Reading an Interface: A Nanobody on an HTH psq-type Domain

The target is the HTH psq-type domain-containing protein of Aromia moschata, and the binder is a nanobody.

Target sequence: MSGAKERVMQRKDPAKRLTLEQKLYLINHAKNGVKNVELCKMYNICKSSVAEILGKKEIYLSEVEKKTKIEWTD
Starting nanobody sequence: QVQLVESGGGLVQPGGSLRLSCVDSRSTSGPYLHNWYRQAPGKERELVAALYSERITYYADSVKGRFTISRDNAKNTVYLQMRDLKPEDTAVYYCNLFSVERPGDSPWGQGTQVTVSS

Predicted starting complex, target first:
Amino acid sequence: MSGAKERVMQRKDPAKRLTLEQKLYLINHAKNGVKNVELCKMYNICKSSVAEILGKKEIYLSEVEKKTKIEWTD
Amino acid sequence: QVQLVESGGGLVQPGGSLRLSCVDSRSTSGPYLHNWYRQAPGKERELVAALYSERITYYADSVKGRFTISRDNAKNTVYLQMRDLKPEDTAVYYCNLFSVERPGDSPWGQGTQVTVSS
Repeated sequence: MSGAKERVMQRKDPAKRLTLEQKLYLINHAKNGVKNVELCKMYNICKSSVAEILGKKEIYLSEVEKKTKIEWTD
Repeated sequence: QVQLVESGGGLVQPGGSLRLSCVDSRSTSGPYLHNWYRQAPGKERELVAALYSERITYYADSVKGRFTISRDNAKNTVYLQMRDLKPEDTAVYYCNLFSVERPGDSPWGQGTQVTVSS
């Protein structure tokens, strides 16, 4: 796992908090072969933020599924 | 069952222009993304341009200022206007659609050949 950059400190980017839709777009671009350096430029975020979004794909897909169904709140 | 059909490719001299079309026959609601990719022989497919929900665009550095992506909603057609074409733009161009509401359904077209040669 030497390619993982967990030790790279991610700075908080309040103005760079992407929407669920933007995160899914980013994931789609990566699936289609867009390199992480280009994704950083496209969304004006750092490499660690790109890596975090790509690692949370299943979480974001689950959130989309909830939004397209009746949502329940207790 | 979703079909994207690209057209408008051809042979053109350097400095020439072409407009590619991608007909998207499905009705799209919610947030979506239209892409143009290209692939030259022996190279990896690369993103050329993207249009996010008809407003926000992205262009690869190699095509900025020369290519324009747009959509005509009445015709369900996405365009890639290419100007000042160069031999390095020679490739098969593909359109691709991604919809947030159907994230597993991201269809591709069959591609249209663009050849820039003197």

Every structure and every outcome below is computed, not measured, and any of them may be mistaken. Residues are numbered sequentially along each chain shown.

1. The first design makes three changes to the starting nanobody: P31R and Y32V in CDR1, and E101R in CDR3. P31R/Y32V/E101R on the target: probable improvement. In the starting nanobody, P31 rests against the target's E21, the backbone of Y32 hydrogen-bonds to the target's Y25, and E101 has no steady contact. Now R31 keeps its place against E21 and adds a salt bridge to it, R101 forms a salt bridge with the target's D74, and V32 makes only slight contact with Y25. Two new positive charges facing two acidic residues probably help, though the three changes are not separated here. All three are carried forward in the new working design.

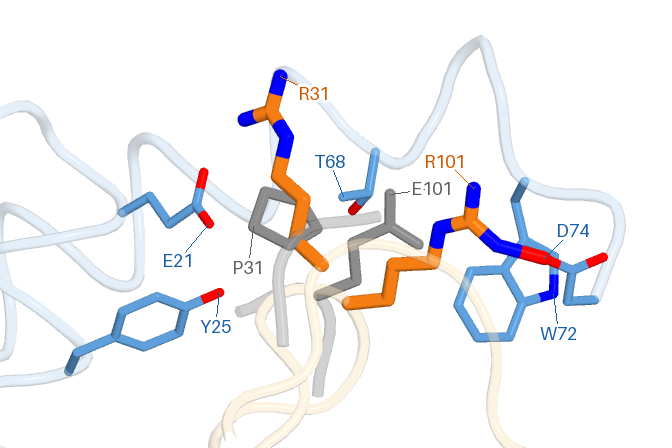
Close-up of P31R and E101R, with the old side chains gray, the new ones orange and the target's E21, Y25, T68, W72 and D74 blue; the old binder is laid onto the new pose. Each close-up shows one of several predicted models, with close polar atoms joined by dashes; the text counts only contacts that most of the models share.

2. The next design adds L33H and N35A in CDR1 and I56F in CDR2. L33H/N35A/I56F seems to diminish affinity, by prediction. L33 lies against the target's Y25 and H29. H33 does the same and gains a hydrogen bond to H29, but A35 has only slight contact with H29, where N35 also brushed N28 and N32. Residue 56 touches nothing steadily in either form. The whole pose shifts, and R31 loses both its packing against E21 and its salt bridge there. That lost charge pairing may account for much of the decline, but which change causes the shift is unclear. The working design stays as it was.

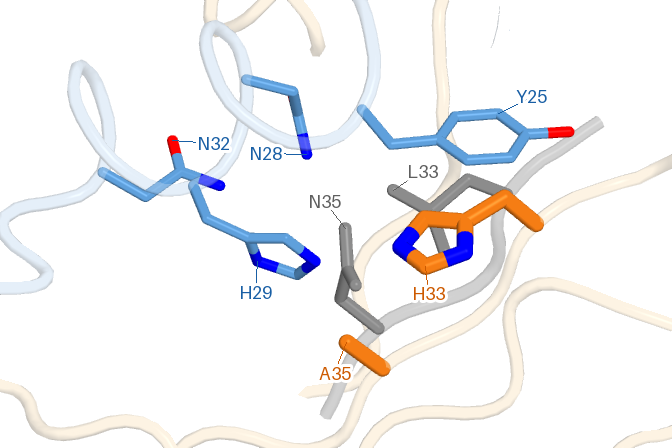
Close-up of L33H and N35A, with the target's Y25, N28, H29 and N32.

3. This design combines Y52L in CDR2 with F98G and R102K in CDR3. As a result of Y52L/F98G/R102K, predicted affinity decreases, and by a large margin. In the working design, Y52 lies against the target's Y25 and hydrogen-bonds to H29 and Y43, F98 sits among L24, Y25 and N28, and R102 only grazes W72. With all three replaced, the model no longer settles on a binding pose it can trust, so there are no new contacts to compare. Two aromatic side chains disappear at once, which probably matters, but the design cannot say how the loss divides between them. None of the three changes is kept.

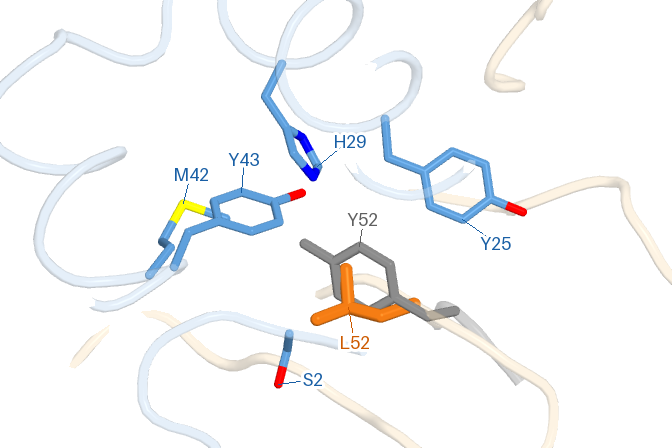
Close-up of Y52L, with the variant laid onto the earlier design's pose and the target's S2, Y25, H29, M42 and Y43 drawn.

4. Here a single change, F98L, is made in CDR3. Entry for F98L: relative to the working design, predicted binding deteriorates greatly. F98 sits against the target's L24, Y25 and N28. Leucine is also greasy and fairly large, yet the model again finds no pose it can rely on. Because this change stands alone, the loss belongs to it. Hydrophobic character by itself seems not to be enough here; the aromatic ring is the likely difference. F98 stays.

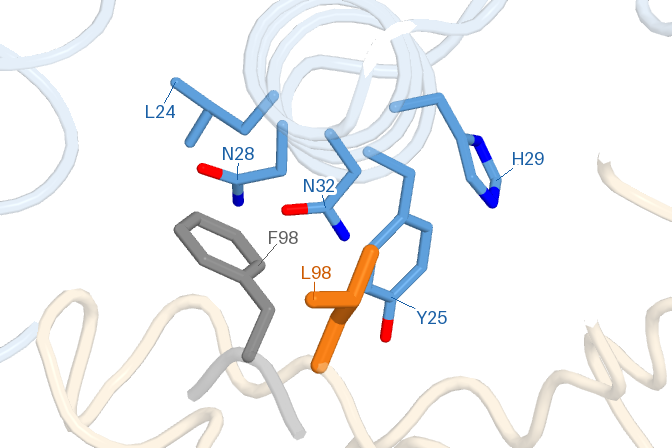
Close-up of F98L, with the target's L24, Y25, N28, H29 and N32.

5. This design makes one change in CDR2, E54D. E54D on the target: probable improvement. Neither E54 nor D54 has a steady contact with the target, so the gain is not a direct one. The differences appear beside it in the same loop: S53 now hydrogen-bonds to the target's E21 and Y25, and Y52 also lies against H29. Aspartate keeps the negative charge on a shorter side chain, which may let the loop settle differently, though the contacts don't prove it. D54 joins the working design.

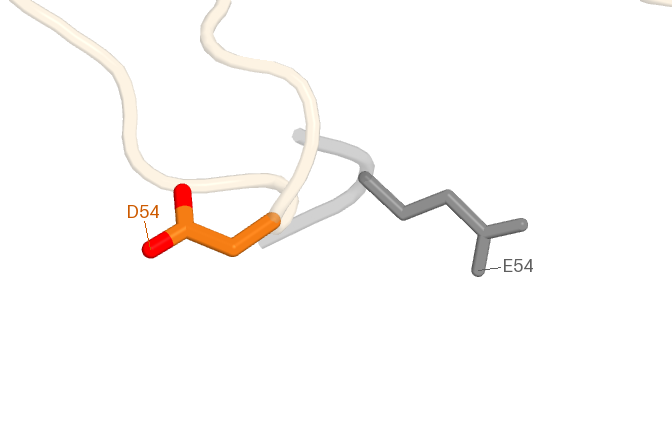
Close-up of E54D, with the old binder laid onto the new pose; no target residue is close enough to be drawn.

6. The next design pairs N35Q in CDR1 with S106Y in CDR3. N35Q/S106Y seems to leave affinity intact, as far as the model can tell. N35 hydrogen-bonds to the target's H29; the longer Q35 reaches N28, H29 and N32 and also rests against H29. Meanwhile S106 gives up its hydrogen bond to N28, since Y106 has no steady contact. Nearby, Y52 loses its contacts with Y43. Gains and losses may offset each other, but the paired changes hide their separate effects. The working design is unchanged.

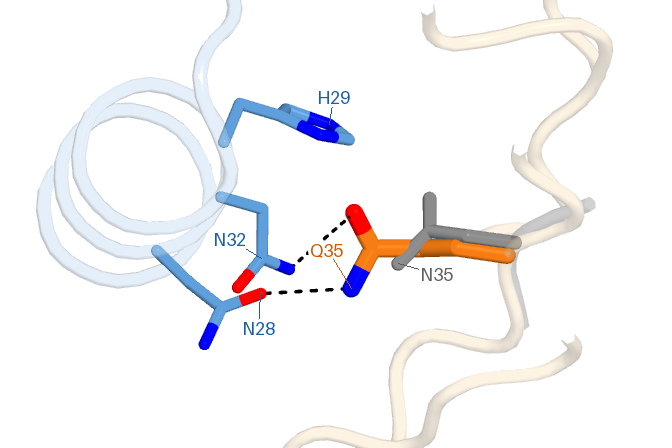
Close-up of N35Q, with the target's N28, H29 and N32.

7. This design carries R55G in CDR2 and G104S in CDR3. As a result of R55G/G104S, predicted affinity increases. None of the four side chains involved, old or new, touches the target steadily. What differs lies elsewhere: R31 and R101 both rest against the target's W72, and R101 forms a salt bridge with D74. The contacts don't explain how two changes away from the surface produce this, nor which of them matters. Both enter the working design.

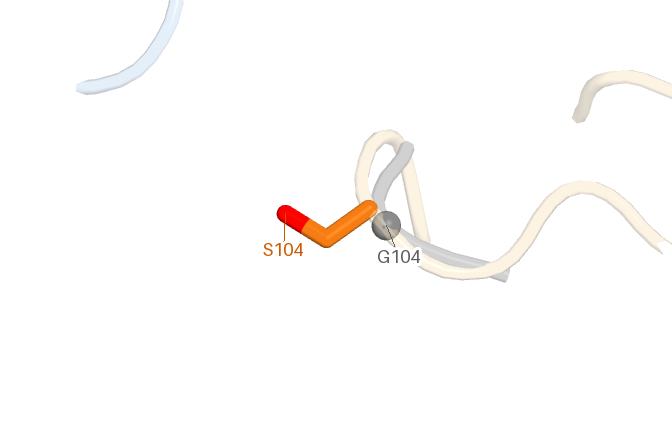
Close-up of G104S; no target residue is close enough to be drawn.

8. Here I56N in CDR2 is joined with D105Y in CDR3. Entry for I56N/D105Y: relative to the working design, predicted binding persists unchanged. Neither position has a steady contact with the target before or after. The swaps are chemically drastic, greasy to polar in one case and acidic to aromatic in the other, yet with no partner across the interface there is little for them to disturb. Neither is carried forward.

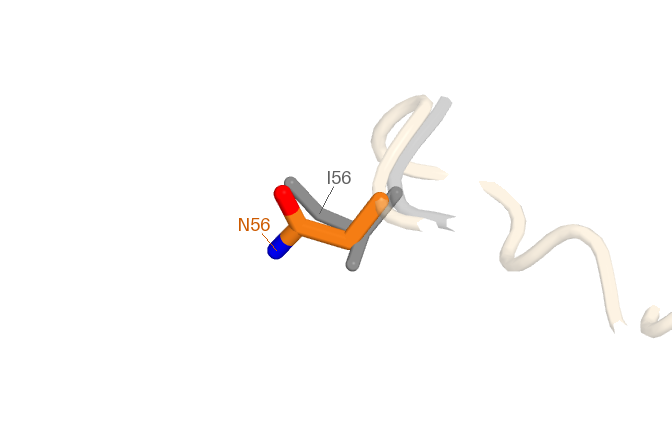
Close-up of I56N; no target residue is close enough to be drawn.

9. This design makes one change in CDR1, R31P, which restores the starting residue. R31P on the target: probable impairment, and a large one. R31 lies against the target's E21 and W72 and has a salt bridge with E21. P31 still rests against E21, but it has no charge to offer and no longer reaches W72. R101 also loses its salt bridge with D74, while new contacts form elsewhere, including one between the binder's D61 and the target's K41. The lost charge pairing with E21 is the likeliest reason. R31 stays.

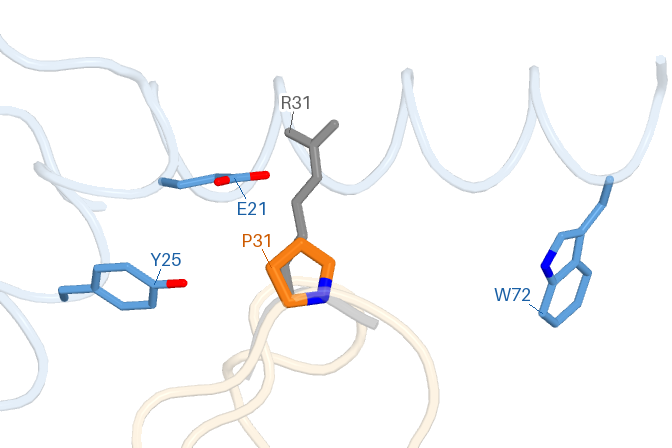
Close-up of R31P, with the target's E21, Y25 and W72.

10. The next design has V32T in CDR1, I56N in CDR2 and S99A in CDR3. V32T/I56N/S99A seems to leave affinity intact in the model. V32 makes slight contact with the target's Y25; at T32 the backbone hydrogen-bonds to Y25, as it did at Y32 in the starting nanobody. Residues 56 and 99 have no steady contact in either form. Regaining that backbone bond brings no visible benefit, so it is probably a minor part of the interface. The working design stands.

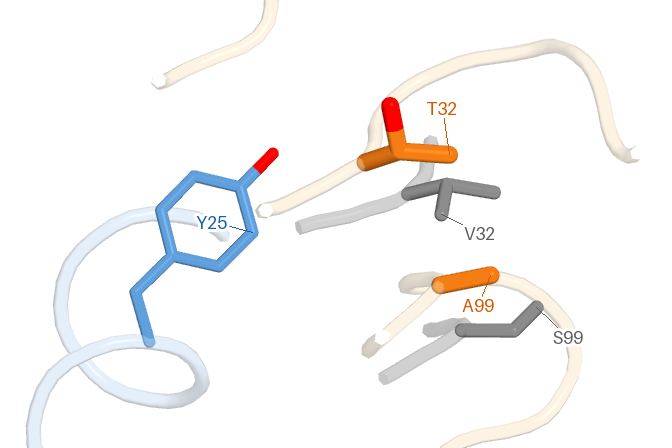
Close-up of V32T and S99A, with the target's Y25.

11. This design joins T28I in CDR1 with I56N in CDR2. As a result of T28I/I56N, predicted affinity holds. Both positions lack steady contact with the target, whichever residue is present. One change makes the surface greasier and the other makes it more polar, and neither meets a target residue that would respond. The working design keeps T28 and I56.

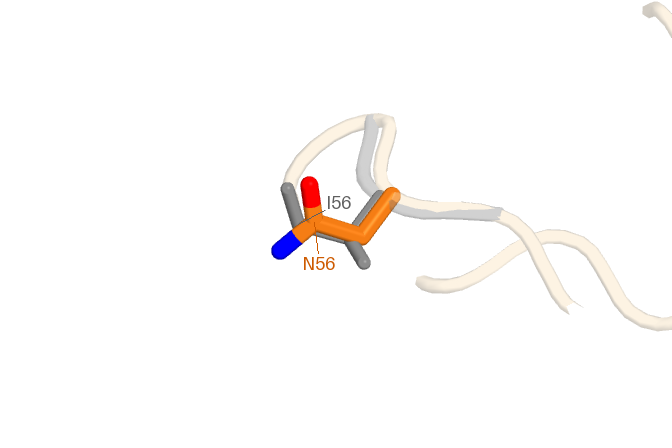
Close-up of I56N; no target residue is close enough to be drawn.

12. Here V32L is the only change, in CDR1. Entry for V32L: relative to the working design, predicted binding persists unchanged. L32, like V32, only grazes the target's Y25, and both are greasy side chains of similar size. More instructive is what goes missing elsewhere: V100 loses its contact with V64, and R101 its salt bridge with D74, without a visible penalty. Those two contacts are probably not decisive. V32 is kept.

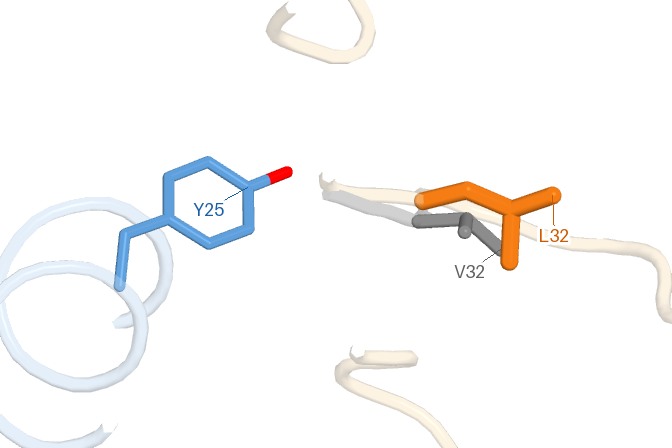
Close-up of V32L, with the target's Y25.

13. This design sets R31P in CDR1 beside I56N in CDR2. R31P/I56N on the target: probable impairment, again large. P31 keeps its packing against the target's E21 but lacks the salt bridge and the contact with W72. Residue 56 still touches nothing steadily. Y52 and N96 pick up hydrogen bonds to H29 and N32, while N35 loses its bond to H29. The result matches R31P alone, so the missing arginine is the likely cause. The working design does not change.

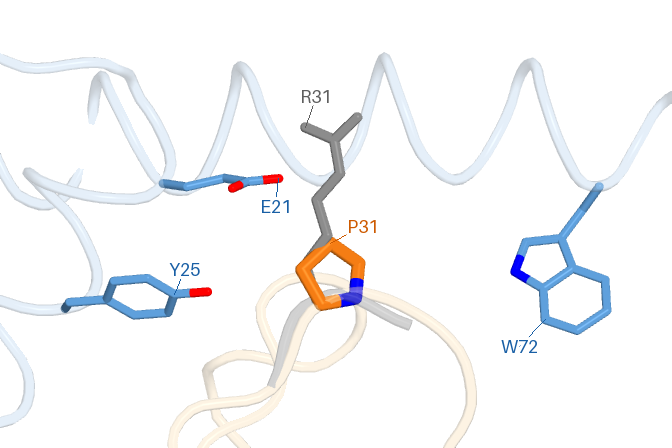
Close-up of R31P, with the target's E21, Y25 and W72.

14. The next design combines T28I and R31P in CDR1 with I56N in CDR2. T28I/R31P/I56N seems to diminish affinity, with a large predicted loss. Once more P31 only rests against the target's E21, with neither the salt bridge nor the contact with W72. R101 finds a salt bridge with E71, and Y37 a hydrogen bond to N32, but these do not make up the difference. T28I and I56N together were neutral, which again points to position 31. None of the changes is adopted.

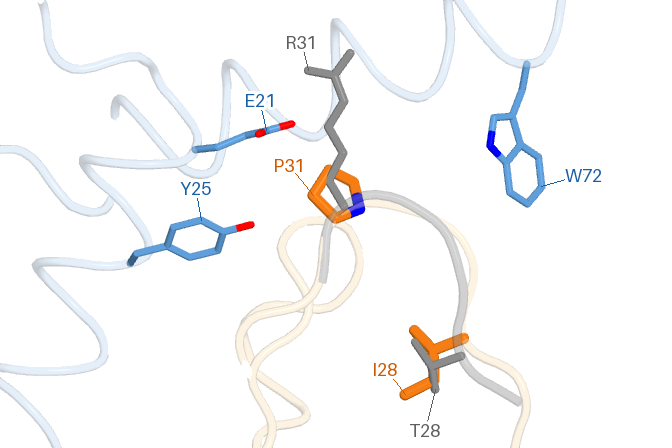
Close-up of R31P and T28I, with the target's E21, Y25 and W72.

15. This design reverses a charge in CDR3 with R101E, the starting residue. As a result of R101E, predicted affinity holds. R101 rests against the target's W72 and D74, hydrogen-bonds to the backbone of W72 and forms a salt bridge with D74. E101 gives all of that up for slight contact with T68. A visible salt bridge can therefore count for little in the prediction, perhaps because this one lies in a loop near the end of the target. R101 remains in the working design.

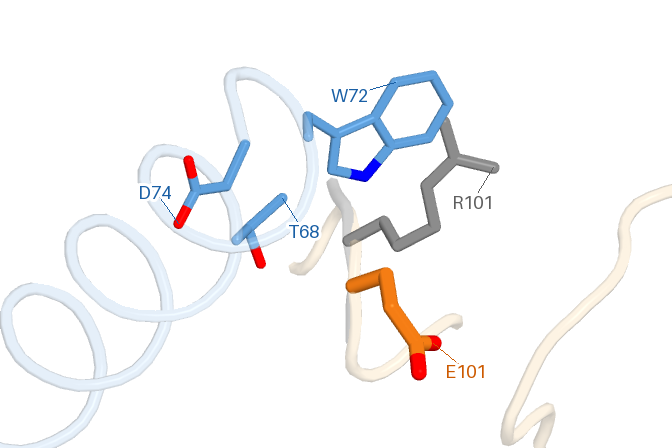
Close-up of R101E, with the target's T68, W72 and D74.

16. Here three changes fall in and beside CDR2: Y52F, S53G and Y58R. Entry for Y52F/S53G/Y58R: relative to the working design, predicted binding deteriorates. F52 still lies against the target's Y25 and Y43 but loses the hydrogen bond to Y43 and the packing against H29. G53 has no side chain to replace the hydrogen bonds S53 makes to E21 and Y25. R58 keeps its place against M42 and adds a hydrogen bond to that residue's backbone. Lost polar contacts at 52 and 53 may explain the decline, but the three changes are not separated. All are set aside.

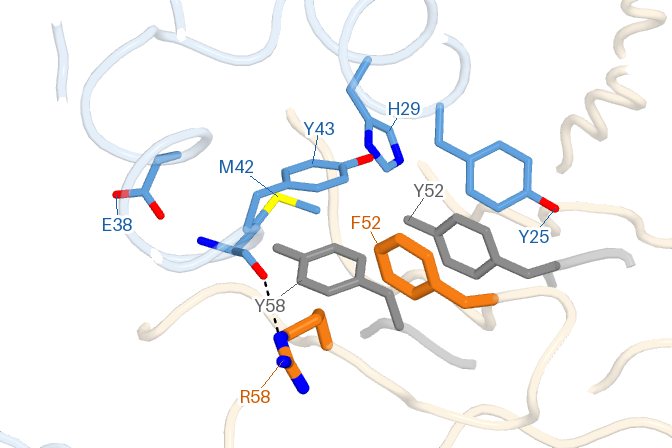
Close-up of Y52F and Y58R, with the target's Y25, H29, E38, M42 and Y43.

17. The last design makes one change in CDR3, F98T. F98T on the target: probable impairment. T98 still touches the target's Y25 and N28 but no longer reaches L24, where F98 meets all three. P103 moves against L24 and V64, which does not restore the loss. Threonine is smaller, more polar and not aromatic, so it probably fills this greasy spot poorly. F98 is retained.

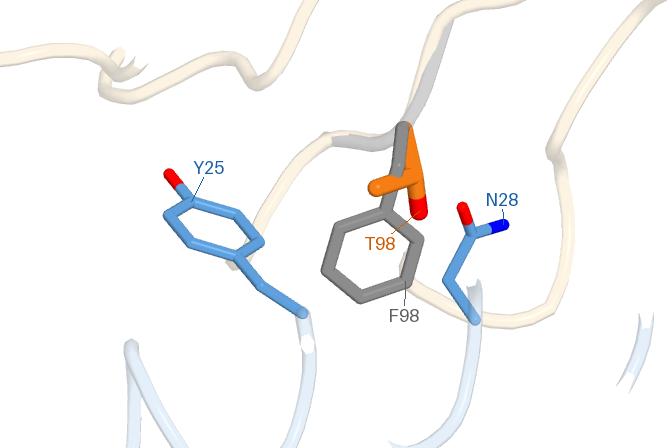
Close-up of F98T, with the old binder laid onto the new pose and the target's Y25 and N28 drawn.

The best design overall is therefore the one that carries P31R/Y32V/E101R, E54D and R55G/G104S. Its predicted binding is far better than that of the starting nanobody, though the model is only moderately confident in its interface.

Final nanobody sequence: QVQLVESGGGLVQPGGSLRLSCVDSRSTSGRVLHNWYRQAPGKERELVAALYSDGITYYADSVKGRFTISRDNAKNTVYLQMRDLKPEDTAVYYCNLFSVRRPSDSPWGQGTQVTVSS

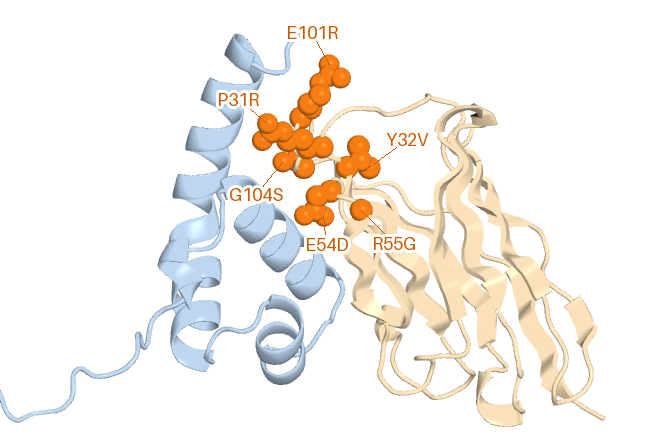
The whole final complex, with the target pale blue, the binder pale orange and the side chains that differ from the start shown as orange spheres.

What this target wants from a binder

The predictions favor a binder centered on the target's helical residues E21, Y25 and H29. Two binder positions carry the clearest evidence. Position 31 wants a positive charge to face E21: proline there is much worse, alone or in company. Position 98 wants an aromatic side chain against L24, Y25 and N28: leucine and threonine each fail alone, and glycine fails within a group.

The evidence is softer in CDR2. Y52 and S53 appear to want side chains that can hydrogen-bond, but they were changed only alongside others. N35 is similar: glutamine is tolerated in a pair, while alanine appears in a weaker group.

Other positions are forgiving. Residue 32 accepts valine, leucine or, in company, threonine. Residue 101 accepts either charge, so its salt bridge with D74 is a poor guide to predicted strength. Changes at 28 and 56 have little effect where R31 is kept and the other contacts hold. Positions 54, 55 and 104 show that residues without direct contact can still matter, for reasons the contacts leave open.

The predictions advise against removing the charge at 31 or the ring at 98, and against trusting a contact merely because it is visible. L47, V100 and W108 also touch the target, but they were never varied, so their share remains unknown.